# A minibinder at the surface of lactoylglutathione lyase

The target was lactoylglutathione lyase from Pseudomonadota.

Target sequence: MSDMIFVNLPVANLERSKAFYSELGFENNPVFTDETAACMVLNDHFAVMLISHPRWAEFTKRPIPSKDSSEVMIAMPRENRAAVDALLDVAQKLGGTPDVNPTQDLGFMYNRSFTDIDGHIWEAFWMDMESFPGNEKTG

Starting binder sequence: SMNYTMEEMVKLIIDFLENGNPGVSEEVKQADLEFLREVLSQIENPTADREIRERKMPGLFFLIKDYVARMEQQ

Co-folded model of the target and the binder:
């Protein structure tokens, strides 16, 4: 079995969150989606399950934290600085919080952060991988 | 904003670990130095496949964030 990570996130409004994650570049998988949960796939190794609050409560008695409380930050690399900024624009347009943490702009690395509608923190970053060369052309 | 190359930043962090006050245990310091020295070696003498380089990205991203923040606190 190839390694895969599914991250379960509680959401207050499933349809708004599906739209938000679609604009971030995730694709809805209808096989694992219904009125209570949506599977949003980034690639073959990573997906997010958006889970309504009533269904979340069936899985755990632990309380859902307030929107301004965070235990995790989820980081995803982007291809360039403009692609990082595009995700921050989604947060601004669709009810997230852009720049929830300070931007780091170091030249070779560009890191911004945002929350989704429910306050889950994402980091979007670009790192100049051409500064980190390998033998890909020969191997 | 600053304008570093990856090589310049890795060298700055190695110097900070070796000669500064990074605020980490000796075990953490040596593990981070080993990782960063390998990254530097690959920048200077690239032999690794692209896939191997990409597997180092999460660790490198984290270490840069962490040590830049620590250096800024001094």
């Amino acid at each position: 079995m190839s390694d895969m990570i599914f991250v379960n996130l509680p959401v207050a409004n499933l349809e708004r969150s599906k739209a938000f994650y679609s604009e971030l570049g995730f694709e809805n998988n209808p096989v694992f989606t219904d009125e209570t949960a949506a599977c949003m796939v980034l690639n073959d190794h990573f997906a997010v399950m958006l889970i309504s609050h009533p269904r979340w409560a069936e899985f755990t008695k632990r309380p859902i934290p307030s929107k301004d409380s965070s235990e995790v930050m989820i980081a995803m690399p982007r291809e360039n600085r403009a692609a990082v900024d595009a995700l921050l624009d989604v947060a601004q347009k669709l009810g997230g919080t852009p720049d929830v943490n300070p931007t780091q702009d170091l030249g070779f690395m560009y890191n911004r952060s945002f929350t989704d509608i429910d306050g889950h923190i994402w980091e979007a970053f670009w790192m100049d991988m051409e500064s980190f060369p390998g033998n890909e052309k020969t191997g | 904003s600053m304008n570093y190359t990856m090589e310049e930043m890795v060298k700055l962090i190695i110097d900070f670990l070796e000669n500064g006050n990074p605020g980490v245990s000796e075990e953490v310091k040596q593990a981070d130095l080993e990782f960063l020295r390998e990254v530097l070696s690959q920048i200077e003498n690239p032999t690794a496949d692209r896939e191997i380089r990409e597997r180092k990205m999460p660790g490198l991203f984290f270490l840069i964030k962490d040590y830049v923040a620590r250096m800024e606190q001094q």

None of these binders was made or tested, and all structures and binding effects are predictions.

## The N-terminal loop and helix 1

The first mutant carried T5→I, which would probably compromise binding severely relative to the template (the best design so far, here the starting binder). Binder T5, just before helix 1, only grazed target F108, and the mutant could not be placed reliably on the target. So small a contact does not explain the loss. Threonine can cap the start of a helix, and isoleucine may have removed that support.

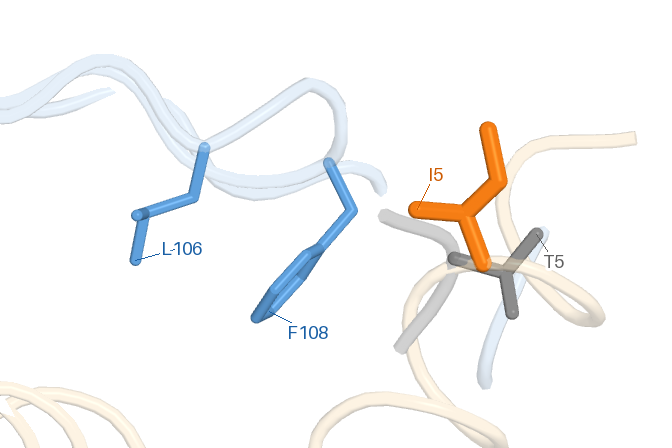
T5→I laid onto the template's pose near target L106 and F108, with the old side chain gray, the new one orange and target residues blue. Here and below, any dashes link polar atoms that lie close in one sampled model; the description keeps to bonds found in a majority of the models.

In the model, Y4→S, M6→N and K65→V together made the binder far less sticky. Binder Y4 had rested against target F108, with backbone hydrogen bonds to L106 and F108. M6, in helix 1, had nestled among target F108, M127, S131 and F132, while K65, in helix 3, formed a salt bridge with target E123. No dependable pose remained. Losing both nonpolar surface and a charge pair was a plausible cause, though no single replacement could be blamed.

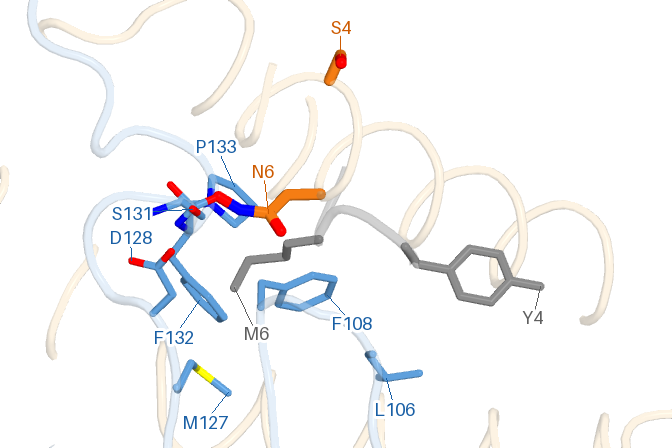
M6→N and Y4→S with target L106, F108, M127, S131 and F132.

## The helical faces and their connecting loop

F61→S was predicted to hinder binding greatly. From helix 3, the binder's phenyl ring had covered target M109, N111, E123, F125 and M127, all on strands. With serine, the binder had no convincing placement, presumably because a small polar side chain left this broad patch unfilled.

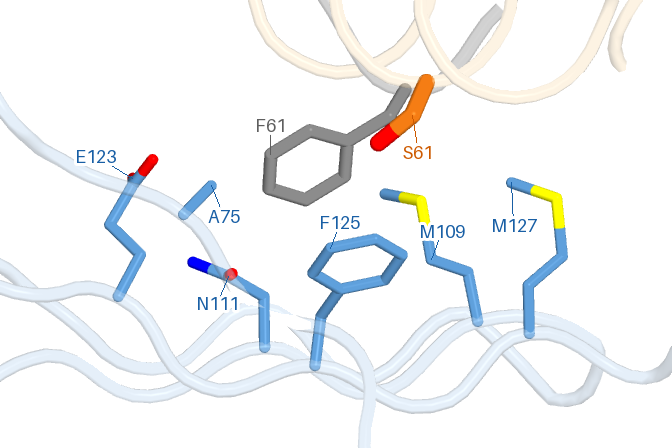
F61→S with target A75, M109, N111, E123, F125 and M127.

The combination M6→Y, V39→R and V68→N sharply reduced predicted affinity. Besides M6 in its largely nonpolar niche, it altered binder V39 in helix 2, which lay against target F132, and V68 in helix 3, which brushed target Q104 and L106. The pose became uncertain. Crowding by tyrosine or a charge beside F132 could each have contributed.

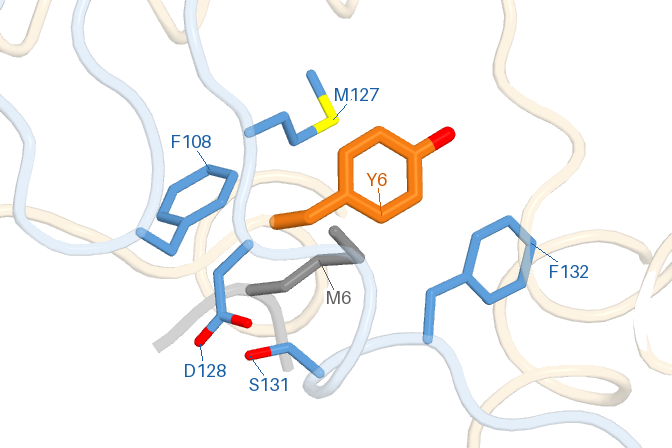
M6→Y laid onto the template's pose among target F108, M127, S131 and F132.

The computed verdict on the E34→A mutant was inconsequential. Neither side chain at this helix 2 position engaged the target consistently, which probably explained the tolerance. Elsewhere, binder R53 lost its hydrogen bond to the backbone of target M129 at no evident cost.

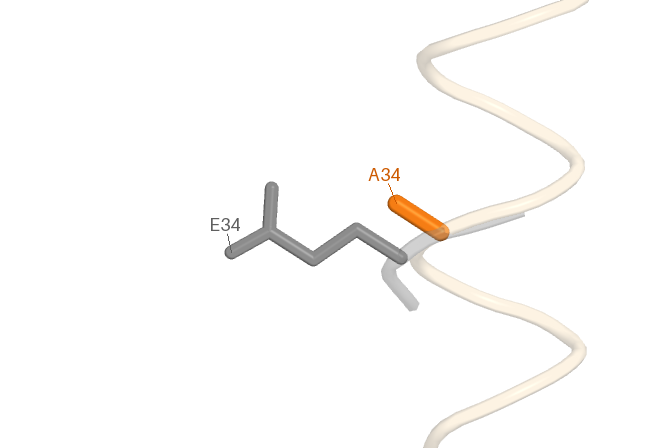
E34→A, with no target residue close enough to be drawn.

Given P46→E, the mutant was expected to bind about as well as the template. In the loop between helices 2 and 3, both proline and glutamate leaned on target P133. This contact apparently did not require the proline ring, and the template stayed unchanged.

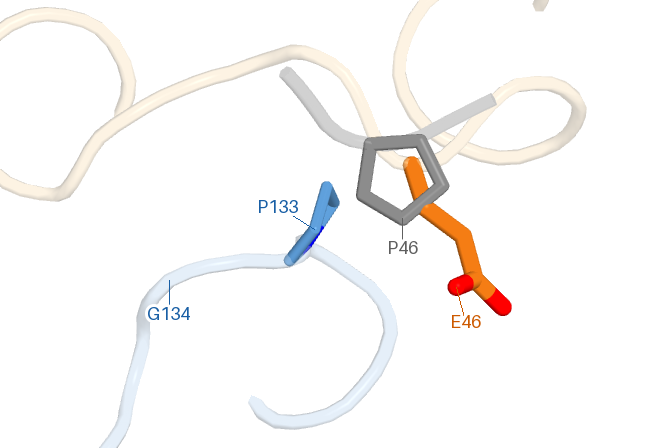
P46→E beside target P133 and G134.

## Helix 3 and the target's strands

M57→K would probably leave binding much as it was. Binder M57 had touched target P77, F125 and M129, and lysine kept the latter two, plausibly through the hydrocarbon part of its chain. Elsewhere, some hydrogen bonds to the target backbone disappeared, while binder Y4, K65 and V68 gained packing contacts. The replacement was not retained.

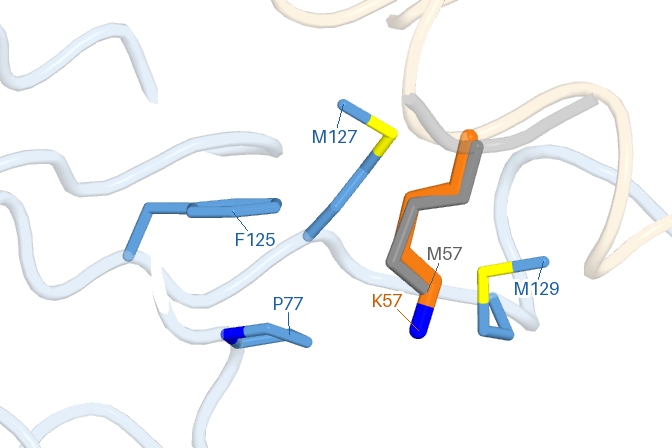
M57→K with target P77, F125, M127 and M129.

Together, K56→L, M57→W and F61→L made the modelled binder less sticky. Binder K56 had lain against target F132, which leucine scarcely reached. W57 met target F125, M127 and M129, but L61 kept only F125 from the patch that phenylalanine had covered. Binder V39 and Q42 also lost contact with F132. Extra bulk at 57 seemingly did not make up for thinner packing on either side.

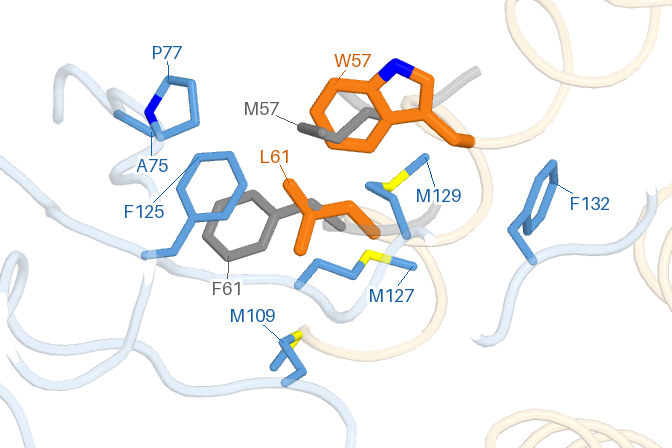
F61→L and M57→W with target M109, F125, M127, M129 and F132.

The triple replacement M6→F, P46→F and K65→F was predicted to hinder binding badly, and it yielded no trustworthy pose. It put rigid rings where the binder had fitted a flexible methionine between target F108 and F132, touched target P133 and paired with target E123. Poor fit or the missing positive charge may have been responsible. Added hydrophobicity was not enough in itself.

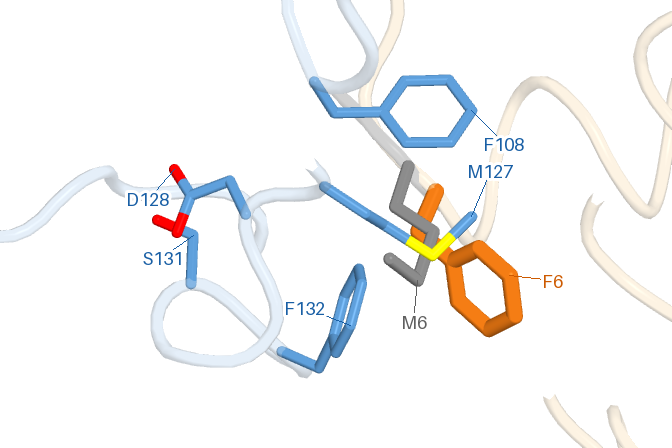
M6→F among target F108, M127, S131 and F132.

A69→R enhanced predicted affinity, and this mutant became the template. Neither alanine nor arginine at this helix 3 position made a steady contact with the target, and binder P46 lost its contact with target P133. The contacts therefore did not explain the gain. A longer-range attraction to the acidic target was one possibility.

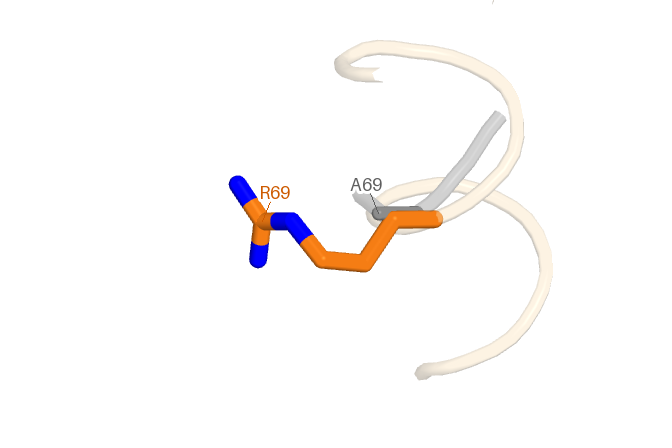
A69→R, with no target residue near enough to be shown.

For the mutant with A48→S, K56→Q and F61→V, the computed verdict was strongly detrimental. Binder loop position 48 had no stable contact before or after. Q56 gave up the contact with target F132, and V61 reached target F125 and M127 but no longer M109, N111 or E123. Binder L60 also lost target M127. Reduced coverage of the strands was a likely contributor, although it was not isolated here.

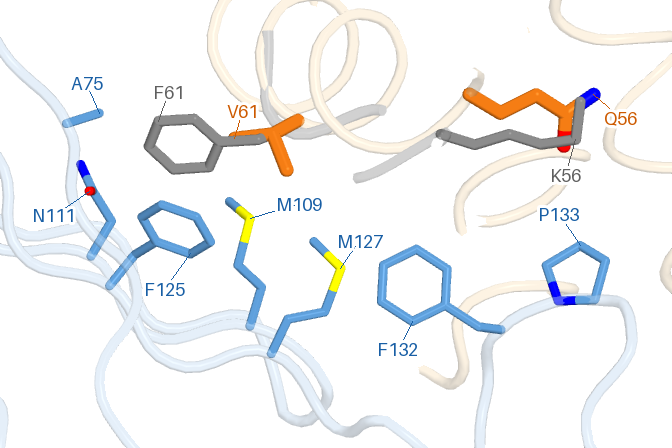
F61→V and K56→Q with target M109, N111, F125, M127 and F132.

## Helix 1 and the target loop around F108

Given S1→H, M6→H and A48→Y, the mutant was expected to fall far short of the template. Binder S1 had rested on target D105, which histidine hardly touched, and Y48 found no steady partner. H6 kept target F108 and F132 and hydrogen-bonded to the backbone of D128, but lost M127 and S131. Binder Y4 also lost its backbone bond to F108. The new polar contact may have been a poor exchange for methionine's packing.

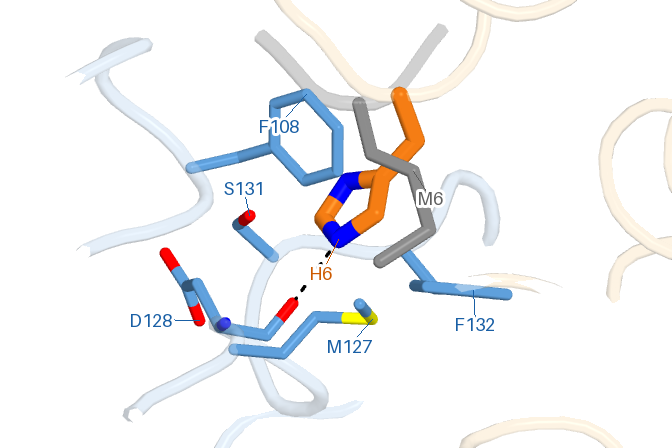
M6→H with target F108, M127, D128, S131 and F132.

M9→D would probably compromise binding heavily. In helix 1, binder M9 had lain across target L106 and F108, and the mutant had no reliable pose. Aspartate is short and costly to strip of water, so it likely suited neither these nonpolar residues nor the helix.

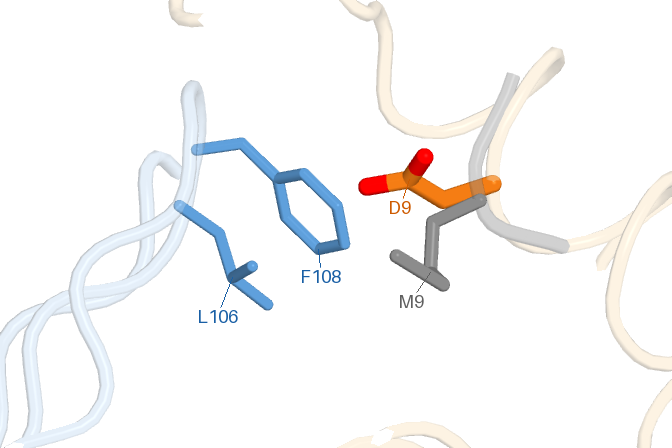
M9→D facing target L106 and F108.

## Helices 2 and 3 and the target's C-terminal region

In the model, P46→R, R50→K and M57→V together made the binder stickier, and all three entered the template alongside R69. Binder P46 had been touching target G134, whereas arginine lay against P133. In helix 3, R50 had formed a salt bridge with target E130, while lysine only skimmed E136. V57 kept target F125 and M129 but released P77.

Elsewhere, binder L60 gained target F132, K65 gained a hydrogen bond to the backbone of target Q104, and F61 lost target M127. Helix 3 may have settled into a better position, but the gain could not be assigned to any one replacement.

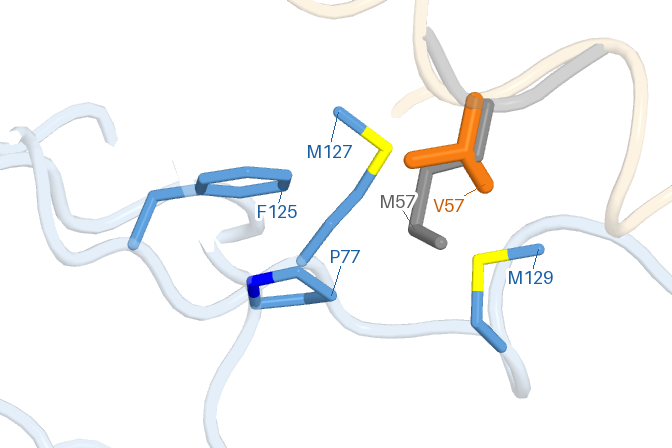
M57→V with target P77, F125, M127 and M129.

On its own, F61→L was predicted to hinder binding greatly. The ring now spanned target A75, M109, N111, E123 and F125, and with leucine no credible pose was found. Since leucine is also hydrophobic, the site appeared to need the size and flat shape of phenylalanine.

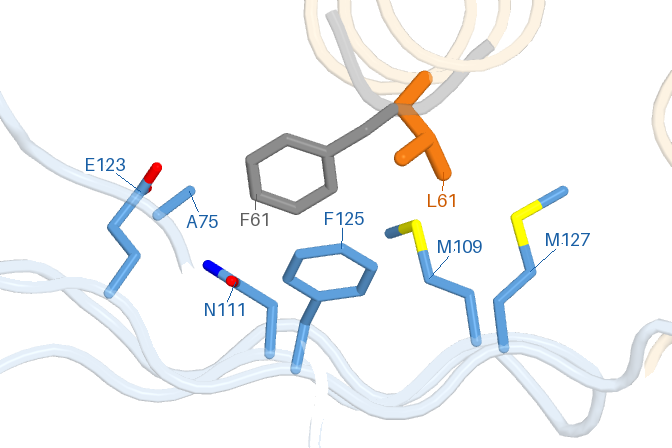
F61→L with target A75, M109, N111, E123, F125 and M127.

The combination E38→R, Q42→M and V57→E markedly reduced predicted affinity. In helix 2, binder position 38 stayed clear of the target, while M42 kept target F132 and added P133. E57 lost valine's packing on target F125 and M129, merely brushing P77 and M127. Binder A48 and R53 also lost hydrogen bonds to the backbone of target N135 and F132, respectively. Lysine had been tolerated at 57, so any fault there probably lay with glutamate's shorter, acidic chain rather than with charge as such.

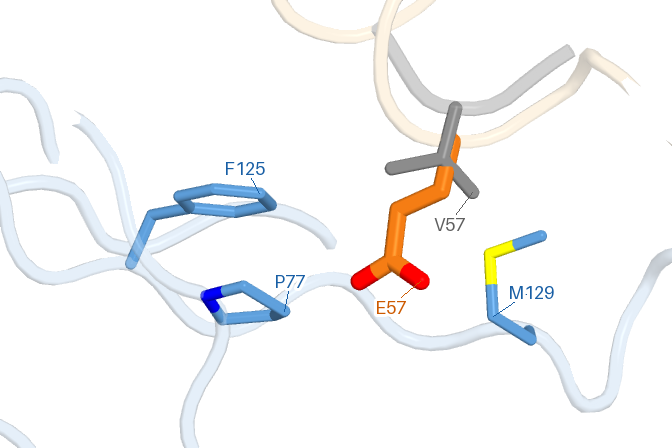
V57→E near target P77, F125 and M129.

The computed verdict on T5→L, I43→Q and K50→R together was highly detrimental, with no well-defined pose. Binder T5 had only grazed target F108 and S131, and K50 target E136, but I43 in helix 2 had pressed against target F132. Arginine at 50 had worked in earlier templates. Suspicion thus fell on the polar glutamine beside F132 and on another loss of the possible helix cap at 5.

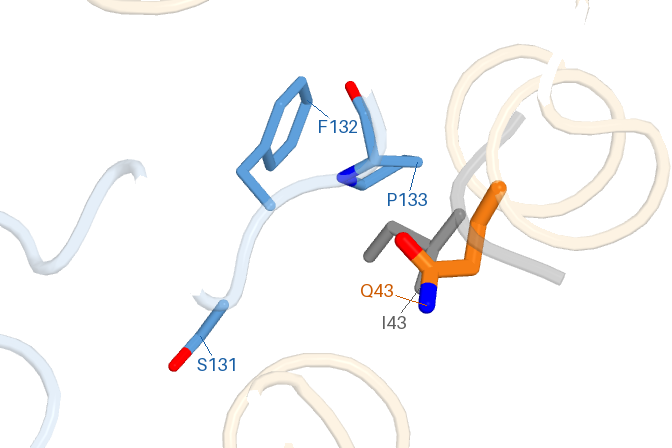
I43→Q beside target S131, F132 and P133.

Given F61→Y, the mutant was expected to bind far more weakly than the template. Tyrosine kept the ring's contacts with target A75, M109, N111, E123 and F125 and added a hydrogen bond to E123. However, binder R46, A48 and R53 lost contacts with target P133, N135 and G134, respectively. Accommodating the hydroxyl may have shifted the binder or cost more in desolvation than the new bond repaid.

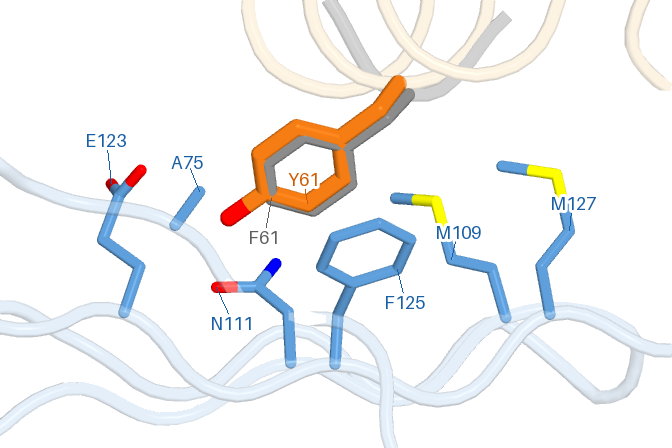
F61→Y with target A75, M109, N111, E123, F125 and M127.

A48→V would probably compromise binding severely. In this template, the backbone of binder A48 was hydrogen-bonded to that of target N135, whereas valine packed against target F132 and P133 instead. Binder Q42 lost target F132, and R53 lost both target P133 and its salt bridge to E136. The branched side chain seemed to displace the target's C-terminal loop from a more favorable arrangement.

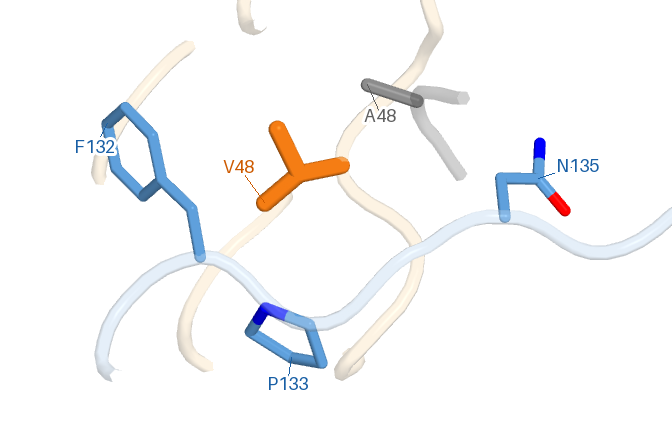
A48→V with target F132, P133 and N135.

## The interface as a whole

The best design carried P46→R, R50→K, M57→V and A69→R. It had a confidently modelled interface and was predicted to bind far better than the starting binder.

Final binder sequence: SMNYTMEEMVKLIIDFLENGNPGVSEEVKQADLEFLREVLSQIENRTADKEIRERKVPGLFFLIKDYVRRMEQQ

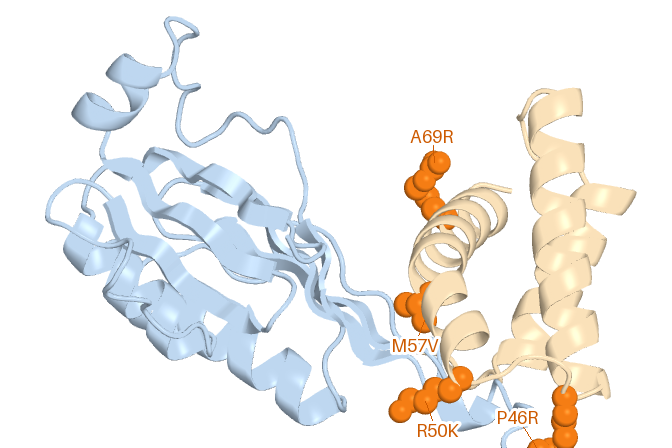
The final complex, with the target pale blue, the binder pale orange and side chains that differ from the start as orange spheres.

The predictions favored phenylalanine at binder position 61, lying across the target's strands around M109 and F125. Serine, leucine and even tyrosine each carried a large penalty there. Near target L106 and F108, they favored threonine at 5 and nonpolar methionine at 9, with binder M2 and Y4 pairing backbone to backbone with the target loop. Methionine at 6 and lysine at 65, opposite target E123, also seemed worth keeping, although both were replaced only in combinations.

Target F132 was surrounded by binder M6, V39, Q42, I43, R53, K56 and L60, which supplied largely nonpolar surfaces. Alanine at 48 suited the backbone bond to target N135, and R53 paired with target E136. Position 57 accepted methionine, lysine or valine against target F125 and M129. Positions 34 and 46 tolerated change, and arginine was favored at 69 despite lacking a steady contact.

The changes to avoid, on these predictions, were smaller or hydroxylated side chains at 61, isoleucine at 5, a branched side chain at 48, and acidic residues facing the nonpolar patches at 9 and possibly 57.